Scientist: The target is an acylphosphatase from Pseudomonadota, and its sequence is: MVTRCFKITLGKVQGVFFRDSTKRKAADFDVLGSAINLANGSVEVIAQGSESGVNELLKWLQVGPEMAVVERVDEVAISDDLEFNDFTIG
The starting design, an 88-residue minibinder and our first parent, is: SEEEVKKMSKEERKKAVLEILKREAEDFKAGVKYLREEPGGVSEKELEEYADKVAKAGVKFAVEIYGEDMKEVTKEVFSKMLKEIIKQ

Computed backbone of the complex, before any changes:
Amino acid sequence: MVTRCFKITLGKVQGVFFRDSTKRKAADFDVLGSAINLANGSVEVIAQGSESGVNELLKWLQVGPEMAVVERVDEVAISDDLEFNDFTIG
Amino acid sequence: SEEEVKKMSKEERKKAVLEILKREAEDFKAGVKYLREEPGGVSEKELEEYADKVAKAGVKFAVEIYGEDMKEVTKEVFSKMLKEIIKQ
């Protein structure tokens, strides 16, 4: 069980179902957490699950849904005491 | 979940799709605001191209999750939402 946090920098076009697609993919990999729009137009994804499940989600985040342009995925520090019971969108 | 979707009536699936489309319309509205605030602004053609991209993504998303019978209602409803946002 690991908890990791990613900051996804998208192209200038938002509204391509990135957060909803991330939630769907997280379910495919049994990953909990959140996908939240940040004020600067990037997306914060917190992923909690098995190492393999989180790694699979990370691989998908490099590309995103078909219409998204993912410019960069950065991993950022996060507290290891977070607990999630679902994958939420904010 | 796929199991939950199989148990849903057509009206329940429409409601679920509509909730997702409303959230994405809010993201689209924020995107339009961002583009209009860029130095030099944004052309009407550019906004229409952005709306078309988002509408196509919405139809694909709705069909993949809630079934092929969501295609036409999603296309009609979501395109109208996006056009209204551009006019504001």
The structures and binding effects we discuss are all computed, and none is an experimental finding. First comes E38Q. Glu38 sits in the loop after the binder's helix 2 and forms a salt bridge with the target's Lys12. Would E38Q tighten or loosen the grip on the target?

Colleague: Neither, likely; the predicted ranking is about the same, so the parent stays. Gln38 has no steady contact with the target. Glutamine lacks the charge to pair with Lys12, and I infer that this salt bridge adds little.

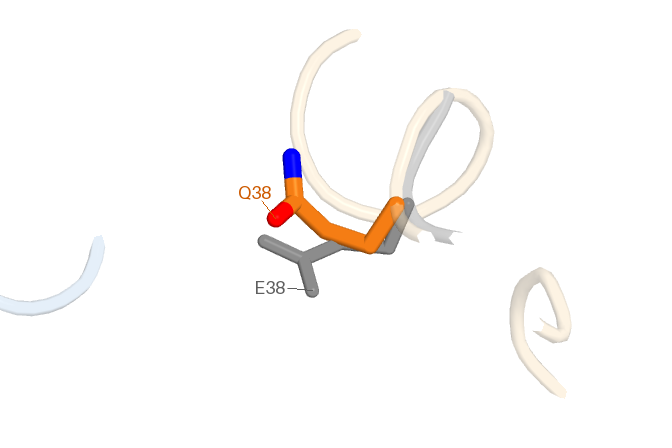
The E38Q site, with the old side chain in gray and the new one in orange; target residues would be blue, but none is close enough to be drawn. Here and below, any dashes link polar atoms that lie close in one sampled model; the text goes by what most predictions agree on, which may be fewer bonds.

Scientist: Next is E24N + G31A, both in helix 2. Glu24 hydrogen-bonds to the backbone of the target's Phe17 and rests against that residue, but its negative charge lies close to Asp20. Gly31 touches nothing steadily. How does the pair alter the way the binder recognises the target?

Colleague: Recognition improves, according to the prediction, and both mutations enter the parent. Asn24 keeps the contacts with Phe17 and adds a hydrogen bond to Asp20, while Ala31 now meets Gln14. Ala57 loses its contact with Phe17. Removing a negative charge beside Asp20 probably helps, but the mutations came together, so neither can take the credit.

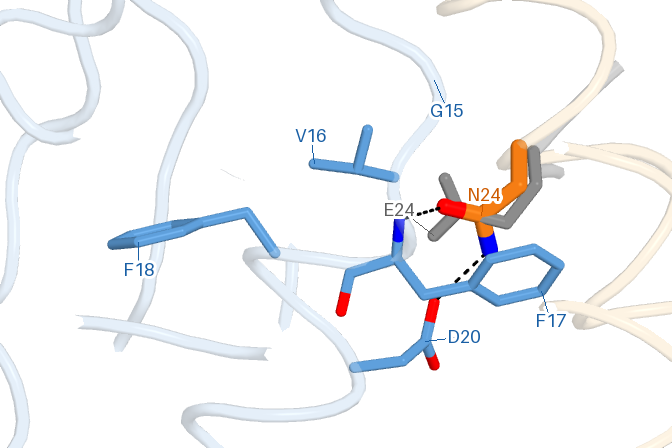
Close-up of E24N with target residues Gly15, Val16, Phe17, Phe18 and Asp20.

Scientist: Now N24M + Y50D. Asn24 has the contacts you just described. Tyr50, in helix 3, lies against the target's Val13 and hydrogen-bonds to the backbone of Gln14. Does the N24M + Y50D variant retain less affinity for the target than the parent?

Colleague: Yes, it is predicted to retain far less, so the parent is unchanged. Met24 touches Val16, Phe17 and Asp20 but makes no hydrogen bonds. Asp50 still meets Val13 without the bond to Gln14, and Ile20 loses its contacts with Phe17 and Asp20. Methionine's nonpolar side chain is a poor stand-in for asparagine's polar one, though the pair doesn't show which mutation does the harm.

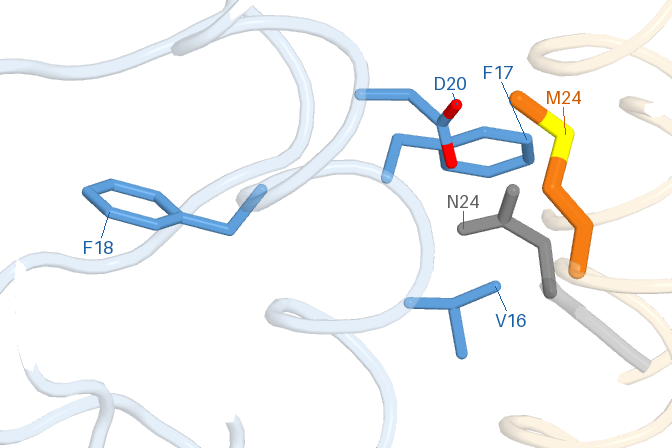
Close-up of N24M with target residues Val16, Phe17, Phe18 and Asp20.

Scientist: R23E changes helix 2 again. Arg23 forms a salt bridge with the target's Asp20 and lies against Arg19 and Ile89, although Arg19 carries the same charge. If the binder carried R23E, would its binding to the target get stronger?

Colleague: No, it would weaken instead, by the model's estimate, and the parent stays. Glu23 makes only slight contact with Arg19 and Ile89. Ile20 also comes away from Phe17 and Asp20, and Tyr50 loses its hydrogen bond. The likely reason is charge: the mutation replaces an attraction to Asp20 with a repulsion.

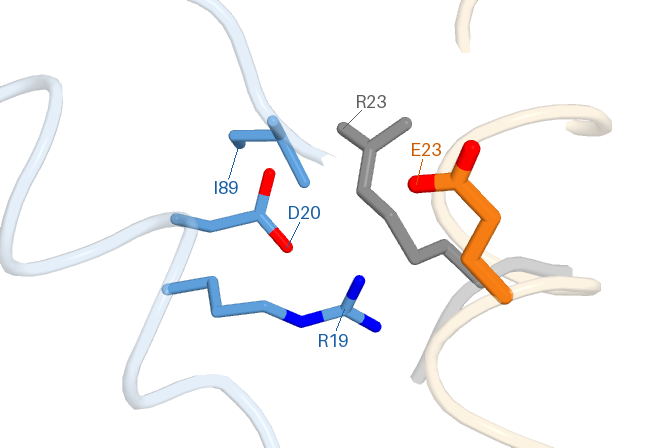
Close-up of R23E with target residues Arg19, Asp20 and Ile89.

Scientist: Consider L35F + F61Y. Leu35, in helix 2, only grazes the target's Lys12. Phe61, in helix 3, is in contact with Phe17, Asp20 and Ser21. Explain what L35F + F61Y does to the binding of the binder.

Colleague: It impairs binding, the prediction says, so the parent is kept. Yet Phe35 makes fuller contact with Lys12, and Tyr61 gains a hydrogen bond to the backbone of Asp20 while keeping Phe17 and losing Ser21. These contacts don't explain the drop, and the pair doesn't show which mutation is responsible.

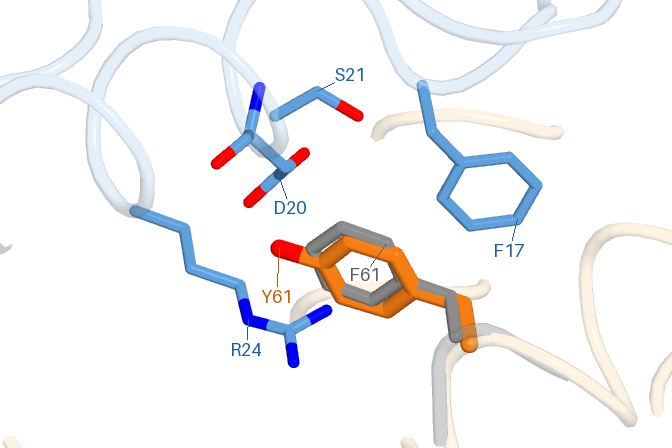
Close-up of F61Y with target residues Phe17, Asp20, Ser21 and Arg24.

Scientist: I20V + N24R puts two changes in helix 2. Ile20 lies against the target's Phe17 and Asp20, and Asn24 hydrogen-bonds to Asp20 and to the backbone of Phe17. In which direction does I20V + N24R push binding?

Colleague: Downward, and a long way, in the predicted ranking. The parent remains. The model can't place this complex reliably, so there are no new contacts to interpret. Arginine's charge should suit Asp20, so charge alone doesn't account for the result, and the two effects can't be separated.

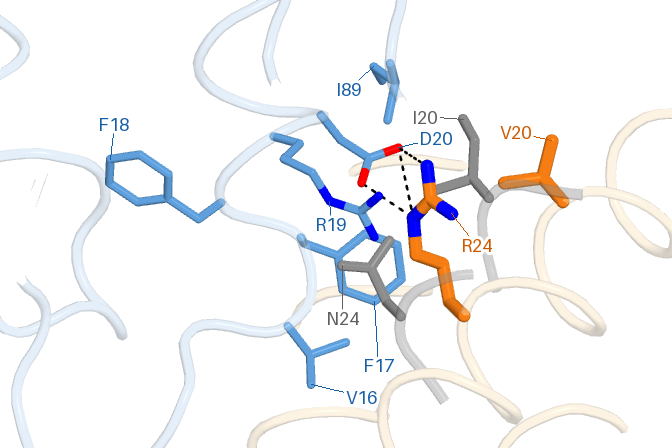
Close-up of N24R and I20V with target residues Val16, Phe17, Phe18, Arg19, Asp20 and Ile89.

Scientist: I20R + E64M takes one residue from helix 2 and one from helix 3. Ile20 has the contacts I just gave. Glu64 forms a salt bridge with the target's Arg24 and lies against it. Would I20R + E64M tighten or loosen the grip on the target?

Colleague: Loosen it, by a large predicted margin, so the parent stands. Again the modelled pose is too uncertain to give reliable contacts. One plausible reason is that methionine has no charge to pair with Arg24, but I20R may do as much harm or more.

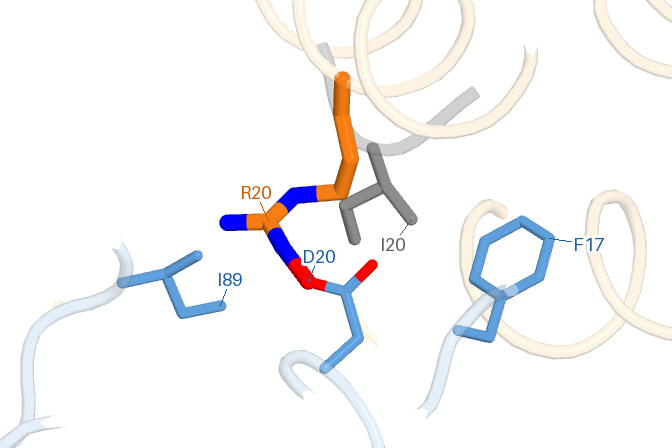
Close-up of I20R with target residues Phe17, Asp20 and Ile89.

Scientist: In R23I + K60Q, Arg23 is the helix 2 residue paired with Asp20. Lys60, in helix 3, forms a salt bridge with the target's Glu66. How does R23I + K60Q alter the way the binder recognises the target?

Colleague: Recognition worsens sharply in the prediction, and the parent doesn't change. Ile23 only brushes Arg19, and Gln60 has no steady contact. Ile20 loses Phe17 and Asp20 too, despite small gains by other residues. Each mutation removes a positive charge that faced an acidic target residue, which probably hurts, but their shares are unknown.

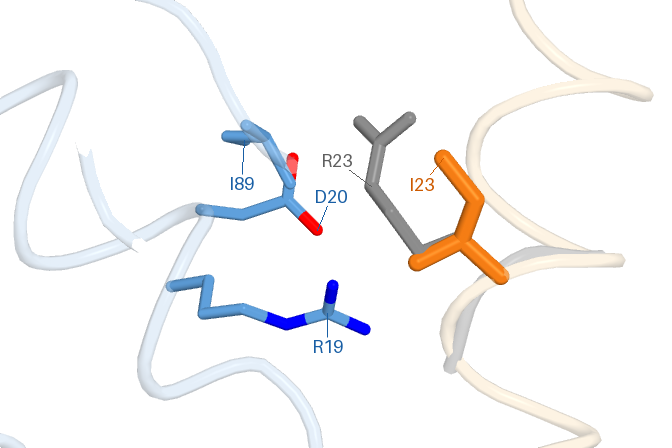
Close-up of R23I with target residues Arg19, Asp20 and Ile89.

Scientist: I65F is a single change in helix 3, where Ile65 rests against the target's Arg24. Does the I65F variant retain less affinity for the target than the parent?

Colleague: No, it is predicted to retain about the same, so the mutation isn't carried forward. Phe65 still covers Arg24, and Phe61 now reaches that residue as well, but Glu64 loses its salt bridge with it. These changes may simply offset one another.

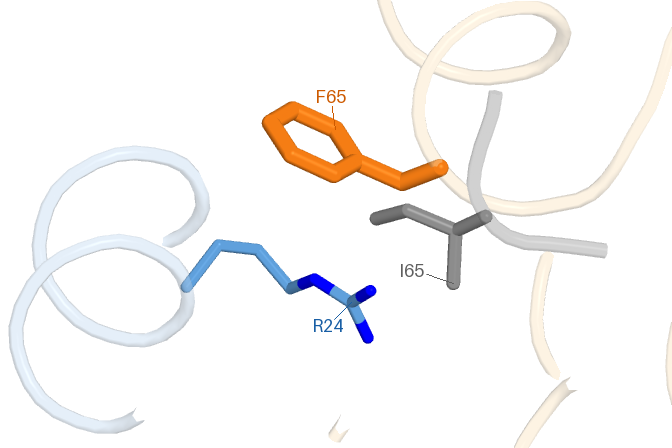
Close-up of I65F with target residue Arg24.

Scientist: E64Y affects the neighboring residue, Glu64, whose partner is also Arg24, through a salt bridge and direct packing. If the binder carried E64Y, would its binding to the target get stronger?

Colleague: Yes, it would get stronger, according to the model, and E64Y joins the parent. Tyr64 lies against Arg24 and hydrogen-bonds to it. Elsewhere, Tyr50 loses its bond to the backbone of Gln14, and Lys53 loses Met67. An aromatic ring can interact well with arginine's positive charge, which probably makes up for the lost salt bridge.

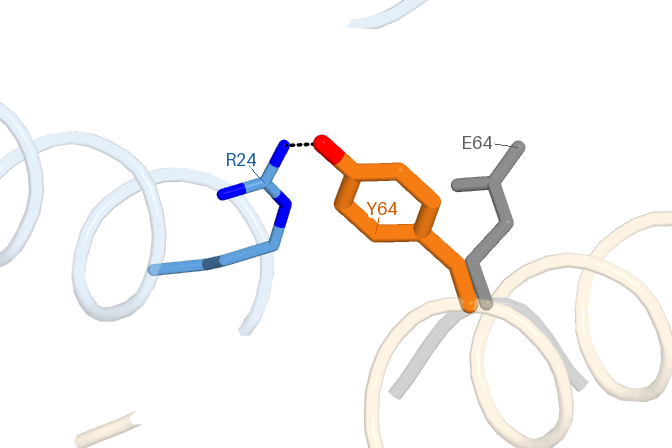
Close-up of E64Y with target residue Arg24.

Scientist: Y50D + F78L is next. In this parent Tyr50, in helix 3, touches only the target's Val13. Phe78, in helix 4, lies against Phe17. Explain what Y50D + F78L does to the binding of the binder.

Colleague: It enhances binding in the prediction, and both mutations are carried forward. Asp50 still meets Val13 and Leu78 still meets Phe17. Leu21 also reaches Phe17, and Ala31 touches Lys12 and Val13. Leucine keeps a nonpolar surface against Phe17, which fits the result, but the gain belongs to the pair.

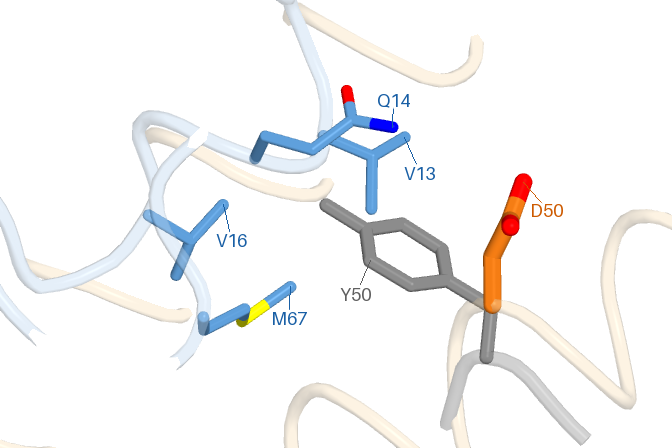
Close-up of Y50D with target residues Val13, Gln14, Val16 and Met67.

Scientist: R23Q + G58P returns to Arg23, with its salt bridge to Asp20 and its contacts with Arg19 and Ile89. Gly58, in helix 3, comes only lightly against the target's Phe17. In which direction does R23Q + G58P push binding?

Colleague: Downward, with a large predicted loss, so the parent holds. The model has no trustworthy placement for this complex, and the new contacts are unknown. Proline tends to disrupt a helix, so G58P is a likely contributor, but R23Q also gives up a charge and the two can't be told apart.

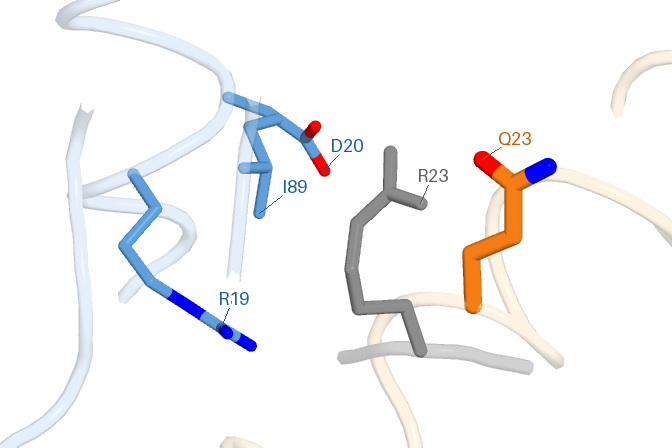
Close-up of R23Q with target residues Arg19, Asp20 and Ile89.

Scientist: F61L is a single mutation in helix 3, where Phe61 covers the target's Phe17, Asp20 and Ser21. Would F61L tighten or loosen the grip on the target?

Colleague: Tighten it, the model predicts, and F61L enters the parent. Leu61 touches the same three residues, so the contacts don't explain the gain. Leucine's smaller, still nonpolar side chain may simply fit better there.

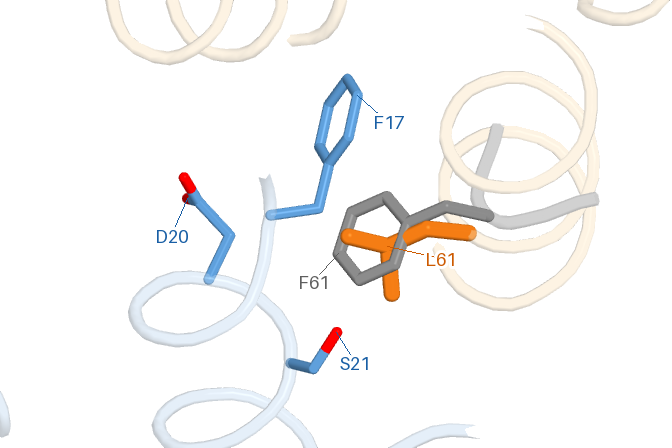
Close-up of F61L with target residues Phe17, Asp20 and Ser21.

Scientist: A31R replaces a small helix 2 residue that lies against the target's Lys12 and Val13. How does A31R alter the way the binder recognises the target?

Colleague: Recognition worsens greatly, by the model's reckoning, so Ala31 stays in the parent. Arg31 still meets Lys12 and Val13, but Asp50 loses Val13 and Val54 loses Met67. The probable problem is a bulky positive side chain beside Lys12, which is also positive.

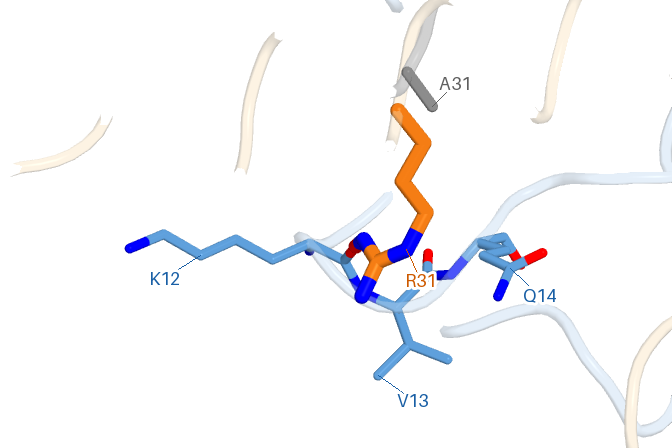
Close-up of A31R with target residues Lys12, Val13 and Gln14.

Scientist: G58F puts a large ring in helix 3, where Gly58 makes only slight contact with the target's Phe17. Does the G58F variant retain less affinity for the target than the parent?

Colleague: Yes, it is expected to retain far less, and the parent is unchanged. Phe58 does gain good contact with Phe17. However, Glu2 loses a salt bridge with Arg24, Ile20 loses Asp20 and Leu21 loses Phe17. The ring's bulk probably displaces these neighbors.

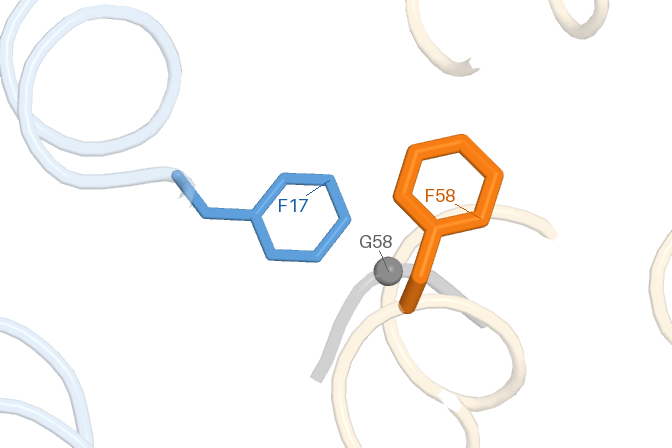
Close-up of G58F with target residue Phe17.

Scientist: I20E tests Ile20 alone, the helix 2 residue in contact with the target's Phe17 and Asp20. If the binder carried I20E, would its binding to the target get stronger?

Colleague: No, it would weaken instead, in the model's view, and the parent keeps Ile20. Glu20 still touches both residues, but it brings a negative charge close to Asp20. Repulsion between the two is the likely cause.

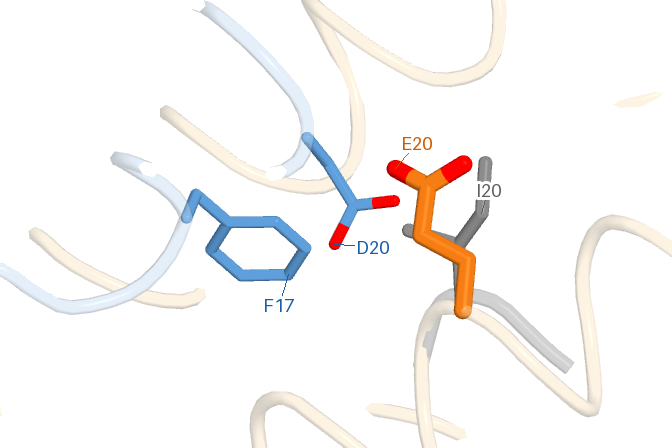
Close-up of I20E with target residues Phe17 and Asp20.

Scientist: I20A + D50L shortens that same Ile20 and also changes Asp50, the helix 3 residue that touches Val13. Explain what I20A + D50L does to the binding of the binder.

Colleague: It impairs binding severely, the prediction indicates, so the parent stays. Ala20 has only a faint contact with Asp20 and none with Phe17, while Leu50 grazes Val13 and Met67. Ala31 also loses Lys12, and Val54 loses Val16. Alanine is probably too small to replace isoleucine against Phe17, though D50L may share the blame.

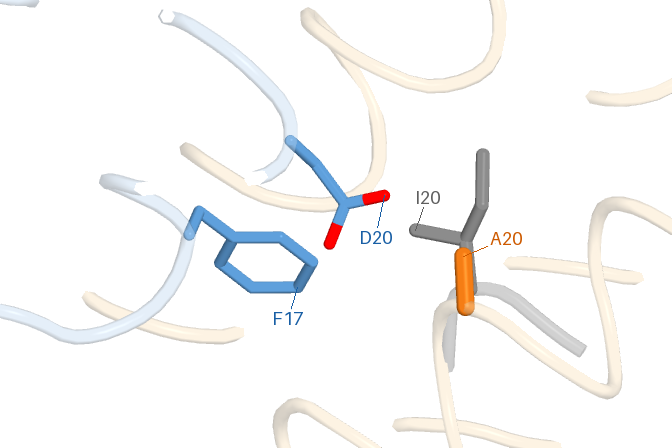
Close-up of I20A with target residues Phe17 and Asp20.

Scientist: K60L + L78A combines helix 3 and helix 4. Lys60 holds its salt bridge with the target's Glu66, and Leu78 lies against Phe17. In which direction does K60L + L78A push binding?

Colleague: Downward, far below the parent in the predicted ranking, so neither mutation is kept. Leu60 and Ala78 have no steady contacts. Asn24 shifts its hydrogen bonding from Asp20 toward the backbone of Gly15 and Val16, and Ala31 loses Lys12 and Val13. Leucine can't pair with Glu66 and alanine offers little nonpolar surface, so either could be at fault.

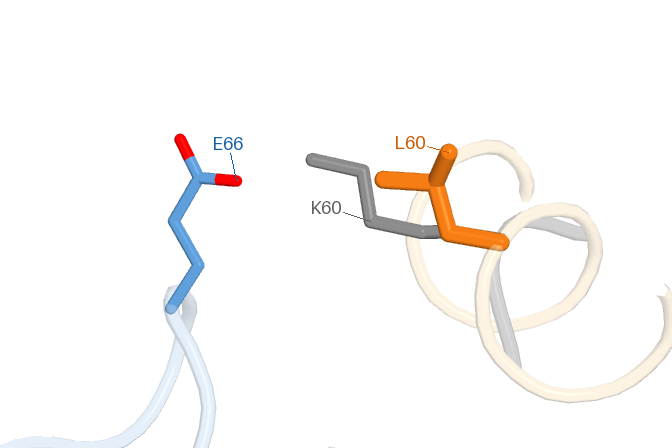
Close-up of K60L with target residue Glu66.

Scientist: R23G + N24E changes two adjacent helix 2 residues. Arg23 pairs with Asp20, and Asn24 hydrogen-bonds to Asp20 and the backbone of Phe17. Would R23G + N24E tighten or loosen the grip on the target?

Colleague: Loosen it, and by a lot, on the model's evidence. The parent survives. The predicted pose is too unsure for its contacts to be read. Together the mutations remove a positive charge and add a negative one near Asp20, which probably hurts, but their effects can't be divided.

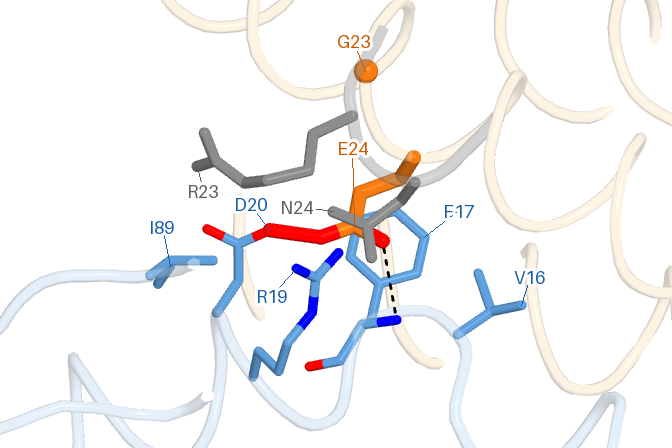
Close-up of N24E and R23G with target residues Val16, Phe17, Arg19, Asp20 and Ile89.

Scientist: That was the last design. Which one is the overall best?

Colleague: The parent that came out of F61L. It carries E24N, G31A, Y50D, F61L, E64Y and F78L, and it is predicted to rank far better than the starting design. Its sequence is: SEEEVKKMSKEERKKAVLEILKRNAEDFKAAVKYLREEPGGVSEKELEEDADKVAKAGVKLAVYIYGEDMKEVTKEVLSKMLKEIIKQ

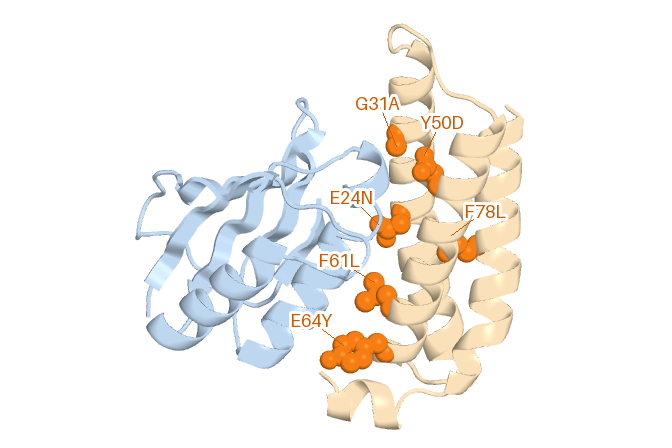
The whole final complex, with the target in pale blue, the binder in pale orange, and the side chains that differ from the start as orange spheres.

Scientist: So what does this target want from a binder?

Colleague: The predictions favor a nonpolar cluster around the target's Phe17, built from Ile20, Leu61 and Leu78. At position 20, glutamate alone weakens predicted binding, and valine, arginine and alanine all appear in losing pairs. At 61, leucine beats phenylalanine on its own. At 78, leucine does well and alanine poorly, but each was tested only in a pair.

Scientist: And the charged and polar positions?

Colleague: Near Asp20, they favor Arg23 and Asn24. R23E loses by itself, and every other replacement at either position sits in a losing pair. Lys60 facing Glu66 also looks worth keeping, on paired evidence only. For Arg24, tyrosine at 64 is the clearest choice, while Ile65 tolerates phenylalanine. Asp27 pairs with Arg19 and hydrogen-bonds to Asn37, but it was never varied.

Scientist: What should a designer avoid?

Colleague: Avoid added negative charge near Asp20, and a large positive side chain at 31, beside Lys12. Keep 58 small: phenylalanine fails there alone, and proline fails in a pair. Position 50 stays unsettled, since Y50D appears in one losing pair and one winning pair. The salt bridge from Glu38 to Lys12 seems dispensable. And a new contact isn't enough by itself: G58F gains one with Phe17 and is still predicted to bind far worse.